Shaping a minibinder against a Flavobacteriaceae DUF3887 protein

The starting design is a 73-residue minibinder that meets its target, a DUF3887 domain-containing protein from Flavobacteriaceae, through its second and third helices and the loop between them.

Target: MTKHNYILLSLVFSLTYSCYAQKAKTESELKPNESKKTKLAIDTVAEIEKKLAYDFAYQTFTNCDTYEFPELTTENATQRLVKLWKTDKSKVIETCDSYNSAYGKLLEIKISEILTNKTGNKFFRYKATFSKTENIAEIRVYTNSENKFDGIIIFAKWIDKYSEYKEKTKSE

Starting binder: MISEEDIEEFLQEQLDKFKAELRKASPKEREELLDKFIDVVEDAIRKWEDKFDEPGDFGWIQAAIFKARDENE

Predicted structure:
Amino acid sequence: MTKHNYILLSLVFSLTYSCYAQKAKTESELKPNESKKTKLAIDTVAEIEKKLAYDFAYQTFTNCDTYEFPELTTENATQRLVKLWKTDKSKVIETCDSYNSAYGKLLEIKISEILTNKTGNKFFRYKATFSKTENIAEIRVYTNSENKFDGIIIFAKWIDKYSEYKEKTKSE
Amino acid sequence: MISEEDIEEFLQEQLDKFKAELRKASPKEREELLDKFIDVVEDAIRKWEDKFDEPGDFGWIQAAIFKARDENE
């Protein structure tokens, strides 16, 4: 007897066209992709993965005043992110400058939650403190199923539950 | 709150509203407006990203909001 629940899930999420359809607006009836993210116990994630994600988050936003951003290659990041990182560097600088002007300098980040989805992506959520605000911010690092960086984003405020409102597929 | 097809339209509407309110605002009010509109757009981005499994490319709205604040005299 074998457990095969994950086989059904693999068949369902092999297409990520929901994100694509959001952008394209092709047929207003695209079915929602299953977007459920589940929490991983932080100590079950490999230490090297946690260190690399922490370093990427910290070096990106602590270096906003020097612009010495991490180097990304296809060895540690997806081709999509490498391309964005090279061609949109002025946007990263502008975002960094704007956040430092509004909220001050990054002081500390702390890993607070790691989520995963059915395709094996990981979502590292860091609480972040800045020198000129009392809010706890969030830095989020995305990796794909091969543990390559696929994104990084900052939010001005930490939210304990990620999209806890009643959506069609997230009901609780 | 945001359908998957409408988020970019929603974000653009918020940017336009922010710019309009900036024109009427005192210097003190501008920082409060910035915080308000950043909260609104980031909440929409979080809800969209929870619905989908991959990162979206929504950094343009944060940069545009900060740029509009800086360009307003």
């Amino acid at each position: 007897m074998t457990k095969h629940n994950y086989i059904l899930l693999s068949l369902v999420f092999s297409l990520t066209y929901s994100c694509y359809a959001q952008k394209a607006k092709t047929e207003s009836e695209l079915k929602p992709n299953e977007s459920k993210k589940t929490k991983l116990a932080i100590d079950t994630v490999a230490e090297i993965e946690k260190k690399l994600a922490y370093d990427f988050a910290y070096q990106t936003f602590t270096n906003c005043d020097t612009y010495e951003f991490p180097e990304l290659t296809t060895e540690n990041a997806t081709q999509r992110l490498v391309k964005l990182w090279k061609t949109d560097k002025s946007k990263v600088i502008e975002t960094c400058d704007s956040y430092n002007s509004a909220y001050g300098k990054l002081l500390e980040i702390k890993i607070s939650e790691i989520l995963t989805n059915k395709t094996g992506n990981k979502f590292f959520r860091y609480k972040a403190t800045f020198s000129k605000t009392e809010n706890i911010a969030e830095i989020r690092v995305y990796t794909n199923s091969e543990n390559k960086f696929d994104g990084i984003i900052i939010f001005a405020k930490w939210i304990d539950k990620y999209s806890e409102y009643k959506e069609k597929t997230k009901s609780e | 709150m945001i359908s998957e097809e409408d988020i970019e339209e929603f974000l653009q509407e918020q940017l336009d509203k922010f710019k309009a309110e900036l024109r009427k605002a005192s210097p003190k009010e501008r920082e409060e407006l910035l915080d308000k509109f950043i909260d609104v757009v980031e909440d929409a981005i979080r809800k969209w990203e929870d619905k989908f499994d991959e990162p979206g490319d929504f950094g343009w709205i944060q940069a545009a909001i900060f740029k509009a604040r800086d360009e307003n005299e």

On the binder's second helix, Glu42, Ile45 and Arg46 gather around target Phe155, while Glu49 forms a salt bridge with target Arg140. On its third, Gln62 hydrogen-bonds to target Tyr99 and the Ile154 backbone, and Phe66 rests against a target helix. Every structure and every effect on binding here is computed, not measured. Each round mutates the incumbent, the best design so far.

Is the binder predicted to bind better with glutamine in place of Asp50 and phenylalanine in place of Lys51, both on the second helix? No, about the same. Position 50 leaves target Tyr162 for Ser163 and a backbone bond with Ser35, while the new ring settles against target Pro32 and Asn33. Extra contact need not bring a gain.

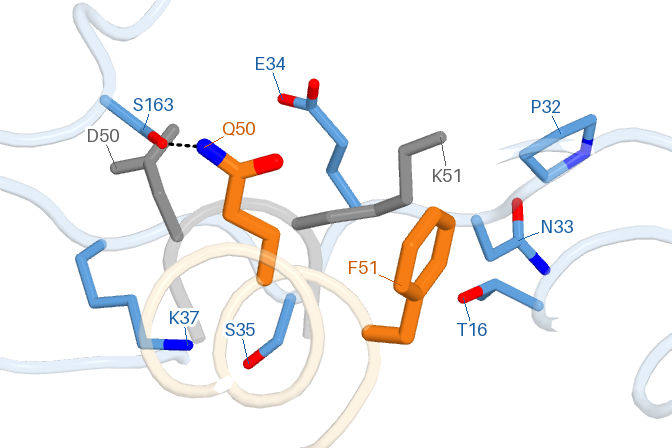
Gln50 and Phe51 near target Pro32, Asn33 and Ser163, with old side chains gray, new ones orange and target residues blue. Throughout, dashed lines are the polar contacts of just the one model drawn; the description keeps to bonds found in a majority of the models.

Would isoleucine in place of Met1, methionine in place of both Phe52 and Phe66, and tyrosine in place of Lys67 improve the incumbent? No, the prediction is a setback. Ile1 stays clear of the target, loop position 52 loses its contacts, and Tyr67 finds target Asn5 and Tyr6. Met66 keeps only Ser98 of the target patch the ring covered, a plausible cost.

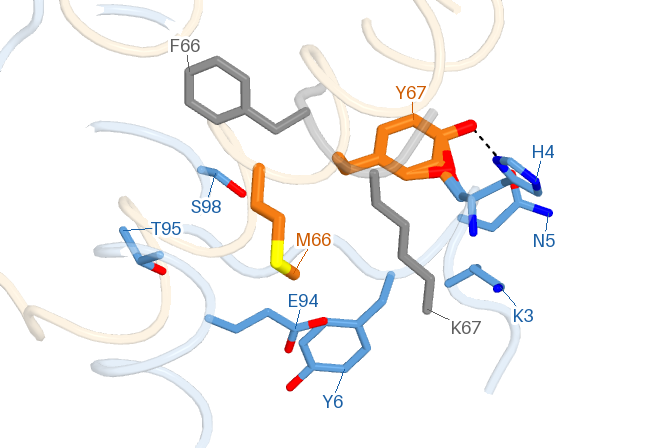
Met66 and Tyr67 with target Asn5, Tyr6 and Ser98.

How does the binder fare with aspartate in place of Glu42 and glutamine in place of Asp50? It probably matches the incumbent. The shorter acid still touches target Phe155 and hydrogen-bonds to the Ala156 backbone, which may be what counts there. Gln50 trades target Tyr162 for Tyr165 and Lys37.

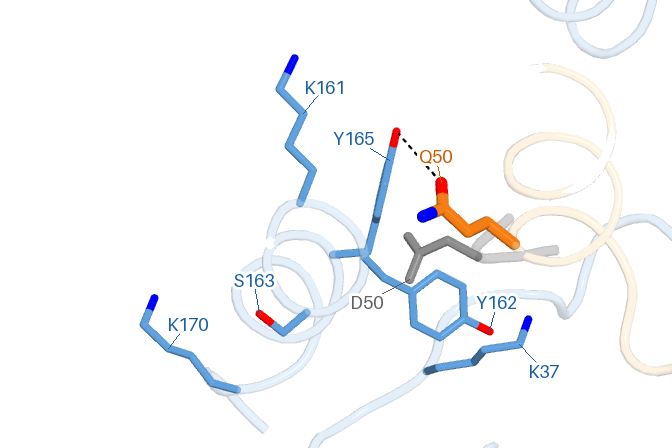
Gln50 with target Lys37, Tyr162 and Tyr165.

Does predicted binding improve with aspartate in place of Glu42, leucine in place of Trp48, phenylalanine in place of Glu49 and tyrosine in place of Pro55? No, it worsens. Asp42 keeps its backbone bond, Leu48 touches nothing steadily, and loop residue Tyr55 adds hydrogen bonds with target Arg80 and Asp150. Phe49, however, can neither pair with target Arg140 nor hydrogen-bond to Tyr142, losses that may outweigh those additions.

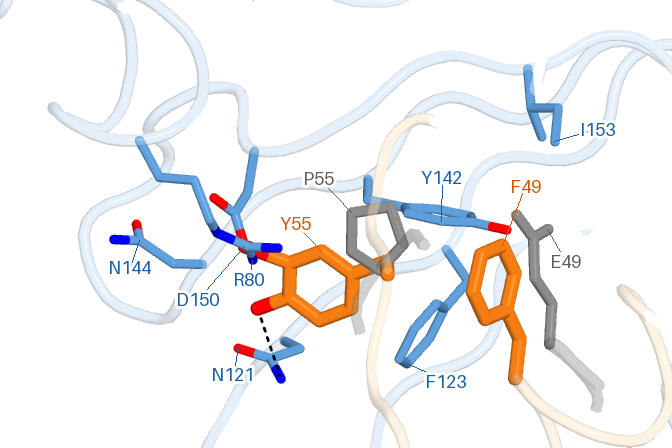
Tyr55 and Phe49 with target Arg80, Tyr142 and Asp150.

Would phenylalanine in place of Trp48 and glutamate in place of Asp50 be an upgrade? No, the modelled change is lateral. Position 48 goes from grazing target Gln22 to lying against Leu30, and Glu50 stays on target Tyr162. Both mutations preserve the side chain's character, which may explain the tie.

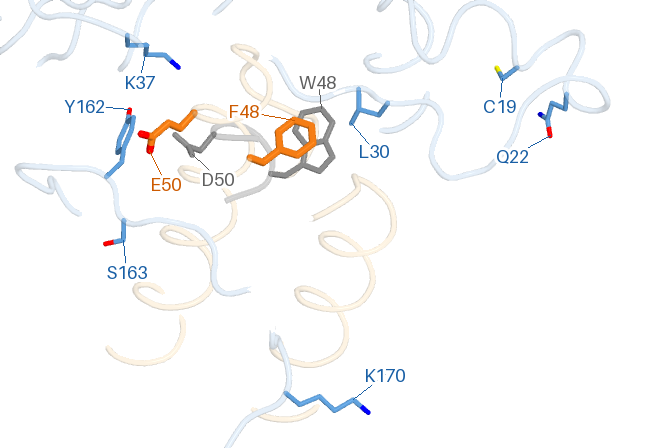
Glu50 and Phe48 with target Gln22, Leu30 and Tyr162.

What follows from glutamate in place of Ile2, near the amino terminus, and isoleucine in place of Ala63, on the third helix? The variant probably outperforms the incumbent, and replaces it. Position 2 has no lasting contact either way. Where alanine only brushed target Glu94 and Thr95, isoleucine fits against them, so added nonpolar bulk is the likelier cause. The gain comes despite binder Gln62 losing its bond to target Tyr99.

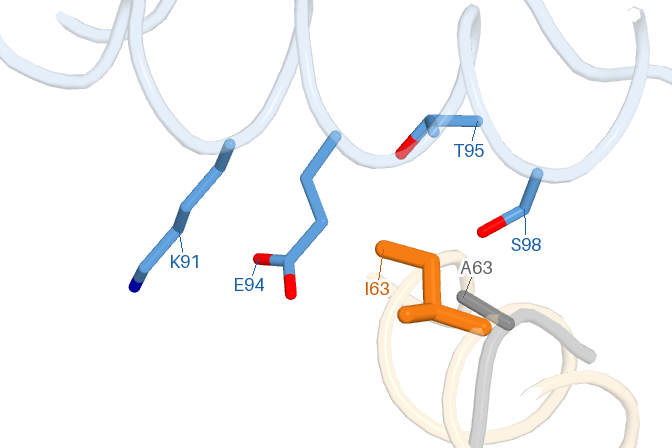
Ile63 with target Glu94 and Thr95, the old binder laid onto the new pose.

Is tighter binding expected with threonine in place of Ser3 and tyrosine in place of Phe66? Yes, and both are carried forward. Position 3 remains off the interface. Tyr66 touches less of the target helix than phenylalanine did, but keeps Ala102 and hydrogen-bonds to Tyr103. A ring with a polar tip seems to suit this partly polar patch.

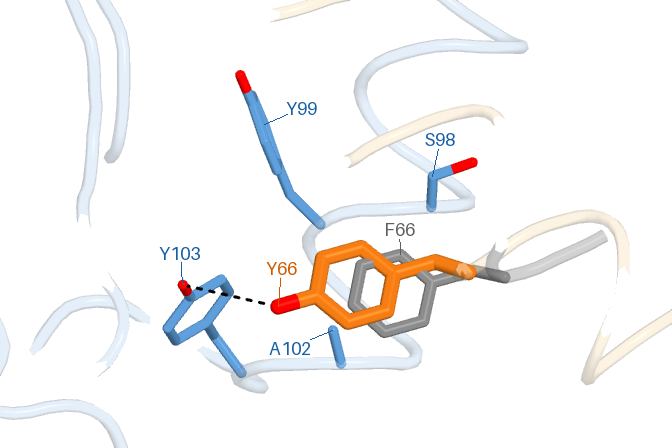
Tyr66 with target Ser98, Tyr99, Ala102 and Tyr103.

Would the incumbent benefit from aspartate in place of Glu5, arginine in place of Glu8, phenylalanine in place of Ile45 and lysine in place of Arg46? No, a large setback is predicted. The variant cannot be placed reliably, so its contacts are unknown. The first-helix positions had little or no contact, whereas Ile45 and Arg46 both leaned on target Phe155, making them the stronger suspects.

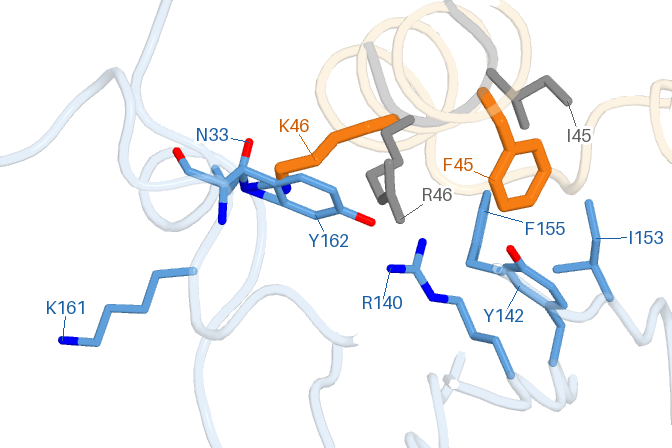
Lys46 and Phe45 near target Arg140 and Phe155, the variant laid onto the earlier design's pose.

How do glutamate in place of Asp50 and glycine in place of Asp53 affect the binder? It probably underperforms the incumbent. Glu50 gains a salt bridge with target Lys37, but loop position 53 gives up its hydrogen bond to target Asn117. Since Glu50 appeared in an earlier tie, the missing bond or glycine's flexibility is the more likely cost.

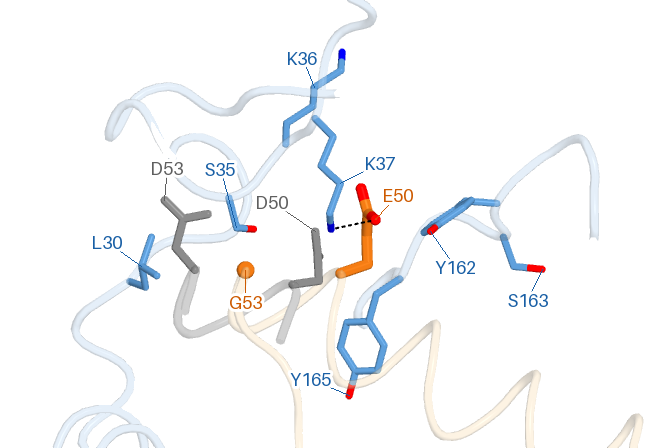
Gly53 and Glu50 with target Ser35, Lys37 and Tyr165.

Is the binder predicted to do better with tryptophan in place of Glu2, methionine in place of Asp57, histidine in place of Ile63 and serine in place of Lys67? No, far worse. Trp2 reaches target Lys25 and His63 meets target Ile7 and Glu94. But loop position 57 leaves target Leu84, and serine cannot maintain lysine's salt bridge with Glu94. Any of these changes could contribute.

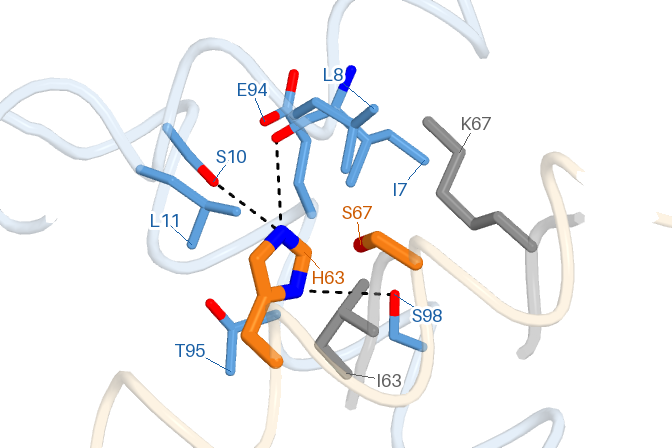
His63 and Ser67 with target Ile7, Glu94 and Ser98.

Would it help to put proline in place of Glu5, arginine in place of Lys51, isoleucine in place of Phe52 and alanine in place of Asp53? No, this is a computed setback. Arg51 and Ile52 merely skim the target, and Ala53 has a backbone bond with target Asn121 but none to Asn117. That again points to the aspartate, although proline might also disturb the first helix.

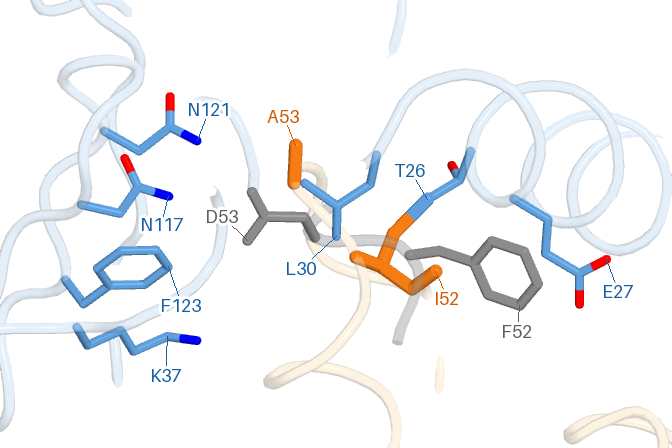
Ala53 and Ile52 with target Leu30, Asn117 and Asn121.

What is the effect of tyrosine in place of Arg46 and methionine in place of Gln62? The variant probably falls far below the incumbent. Tyr46 lies against target Tyr162 and Tyr165, abandoning Phe155, Ile159 and the bond to the Lys157 backbone. Met62 cannot supply glutamine's bond to the target's Ile154 backbone. Losing both anchors plausibly outweighs removing arginine's positive charge from beside target Arg140.

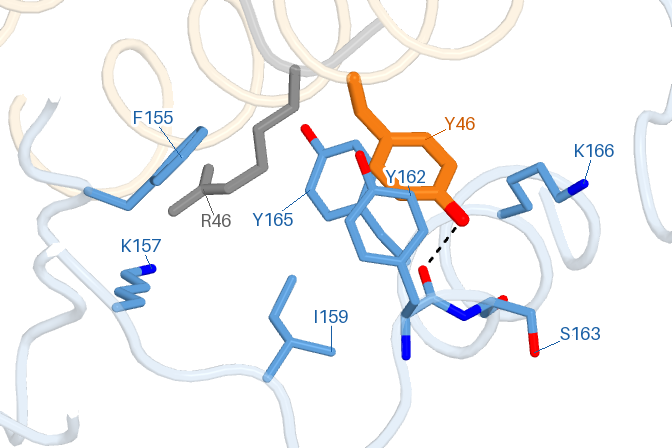
Tyr46 with target Phe155, Tyr162 and Tyr165.

Does modelled binding strengthen with asparagine in place of Asp6, on the first helix, and methionine in place of Phe52? No, it weakens. Position 6 stays out of contact. Phe52 has no steady partner in this incumbent, while Met52 touches target Pro32 and makes backbone bonds with Ser35 and Lys37. The contacts do not explain the decline.

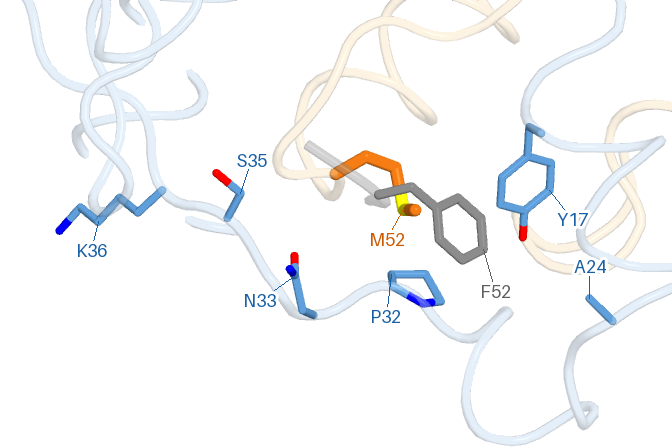
Met52 with target Pro32, Asn33 and Ser35.

Would glutamine in place of Lys51 and leucine in place of Gln62 advance the design? No, the predicted setback is large. Position 51 goes from no contact to grazing target Asn33. Leu62 only brushes target Ile154, with no amide to bond to its backbone. As with methionine, a nonpolar side chain seems a poor substitute here.

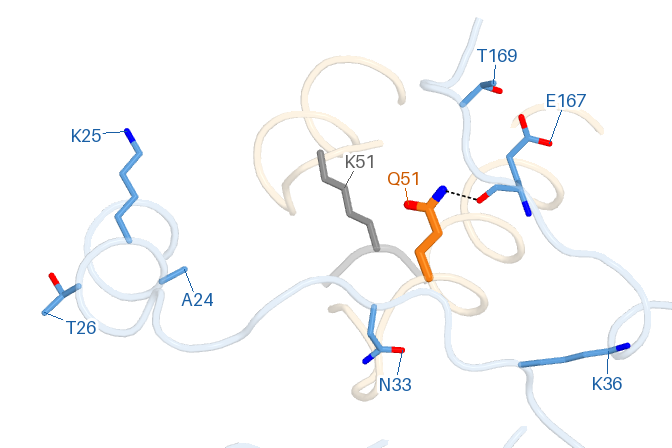
Gln51 with target Lys25, Asn33 and Lys36.

How does phenylalanine in place of Ile7, on the first helix, compare? It probably outperforms the incumbent, and is kept. This lone mutation earns the credit, yet neither side chain steadily touches the target. The pose shifts, perhaps through altered packing within the binder, but the contacts offer no explanation.

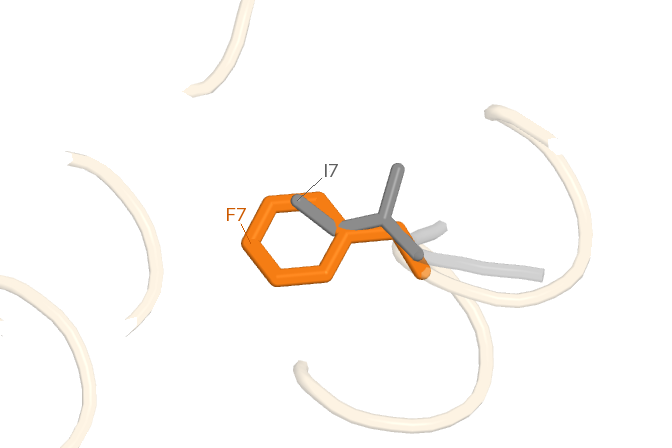
Phe7, with no target residue close enough to be drawn.

Is binding expected to improve with arginine in place of Glu2, lysine in place of Glu42, and alanine in place of both Gln62 and Ile63? No, it is far worse, and no dependable pose emerges. Position 2 had no partner, but the alanines remove side chains that held the target's Ile154 backbone and its Thr95, Ser98 and Tyr99. Lys42 also reverses a charge near target Lys157, possibly adding repulsion.

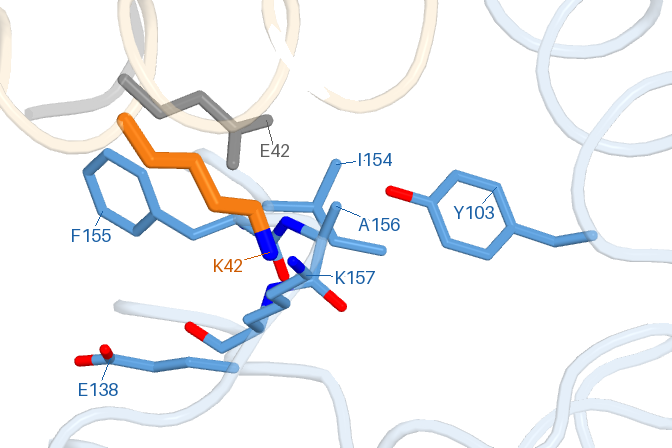
Lys42 near target Phe155, Ala156 and Lys157, the variant laid onto the earlier design's pose.

Would valine in place of Leu33, aspartate in place of Glu42, glutamine in place of Asp50 and lysine in place of Glu73 improve the incumbent? Yes, an improvement is predicted, and all are kept. Second-helix position 33 and terminal position 73 remain off the interface. Asp42 retains its bond to the target's Ala156 backbone, Gln50 spreads across target Tyr162, Ser163 and Glu164, and binder Asp35 gains a salt bridge with target Lys157. Asp42 and Gln50 together only tied earlier, so the gain may depend on the other mutations or the changed background.

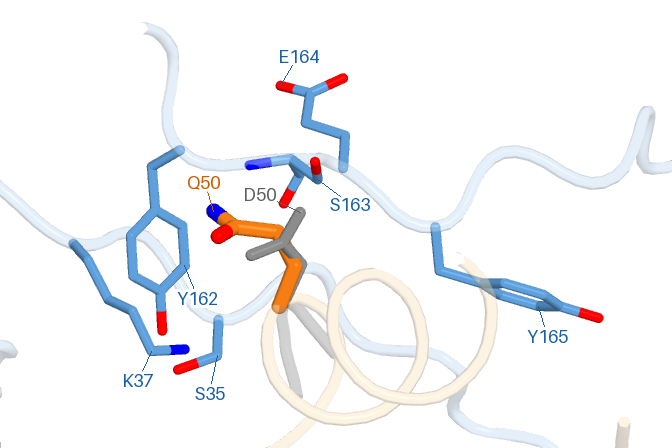
Gln50 with target Tyr162, Ser163 and Glu164, the old binder laid onto the new pose.

This variant is the best overall, with a confidently modelled interface and far better predicted binding than the start. It carries Glu2, Thr3, Phe7, Val33, Asp42, Gln50, Ile63, Tyr66 and Lys73.

Final binder: METEEDFEEFLQEQLDKFKAELRKASPKEREEVLDKFIDVVDDAIRKWEQKFDEPGDFGWIQIAIYKARDENK

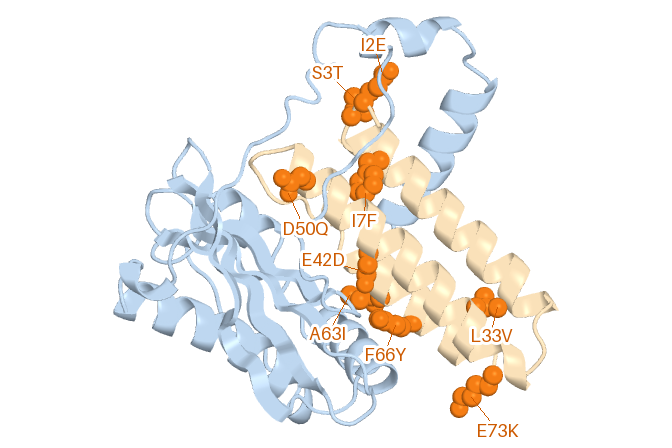
The whole final complex, target pale blue and binder pale orange, with side chains that differ from the start as orange spheres.

The predictions favor a binder that covers target Phe155 and hydrogen-bonds to the backbone around it, using an acid at 42, isoleucine at 45, arginine at 46 and glutamine at 62. Binder acids also meet target Lys157 from positions 35 and 39, Arg140 from 49 and Asn117 from 53. Against the target's helix, the favored residues are isoleucine at 63, tyrosine at 66 for Tyr103, and lysine at 67 for Glu94. Binder position 50 appears tolerant of acids or glutamine, and phenylalanine is preferred at 7 for reasons the interface does not show.

Most mutations came in groups, so the cautions are inferences: avoid nonpolar replacements at binder positions 49 and 62, stripping the side chain from 53, replacing Phe52, and trading an established hydrogen bond or salt bridge for extra contact at the rim.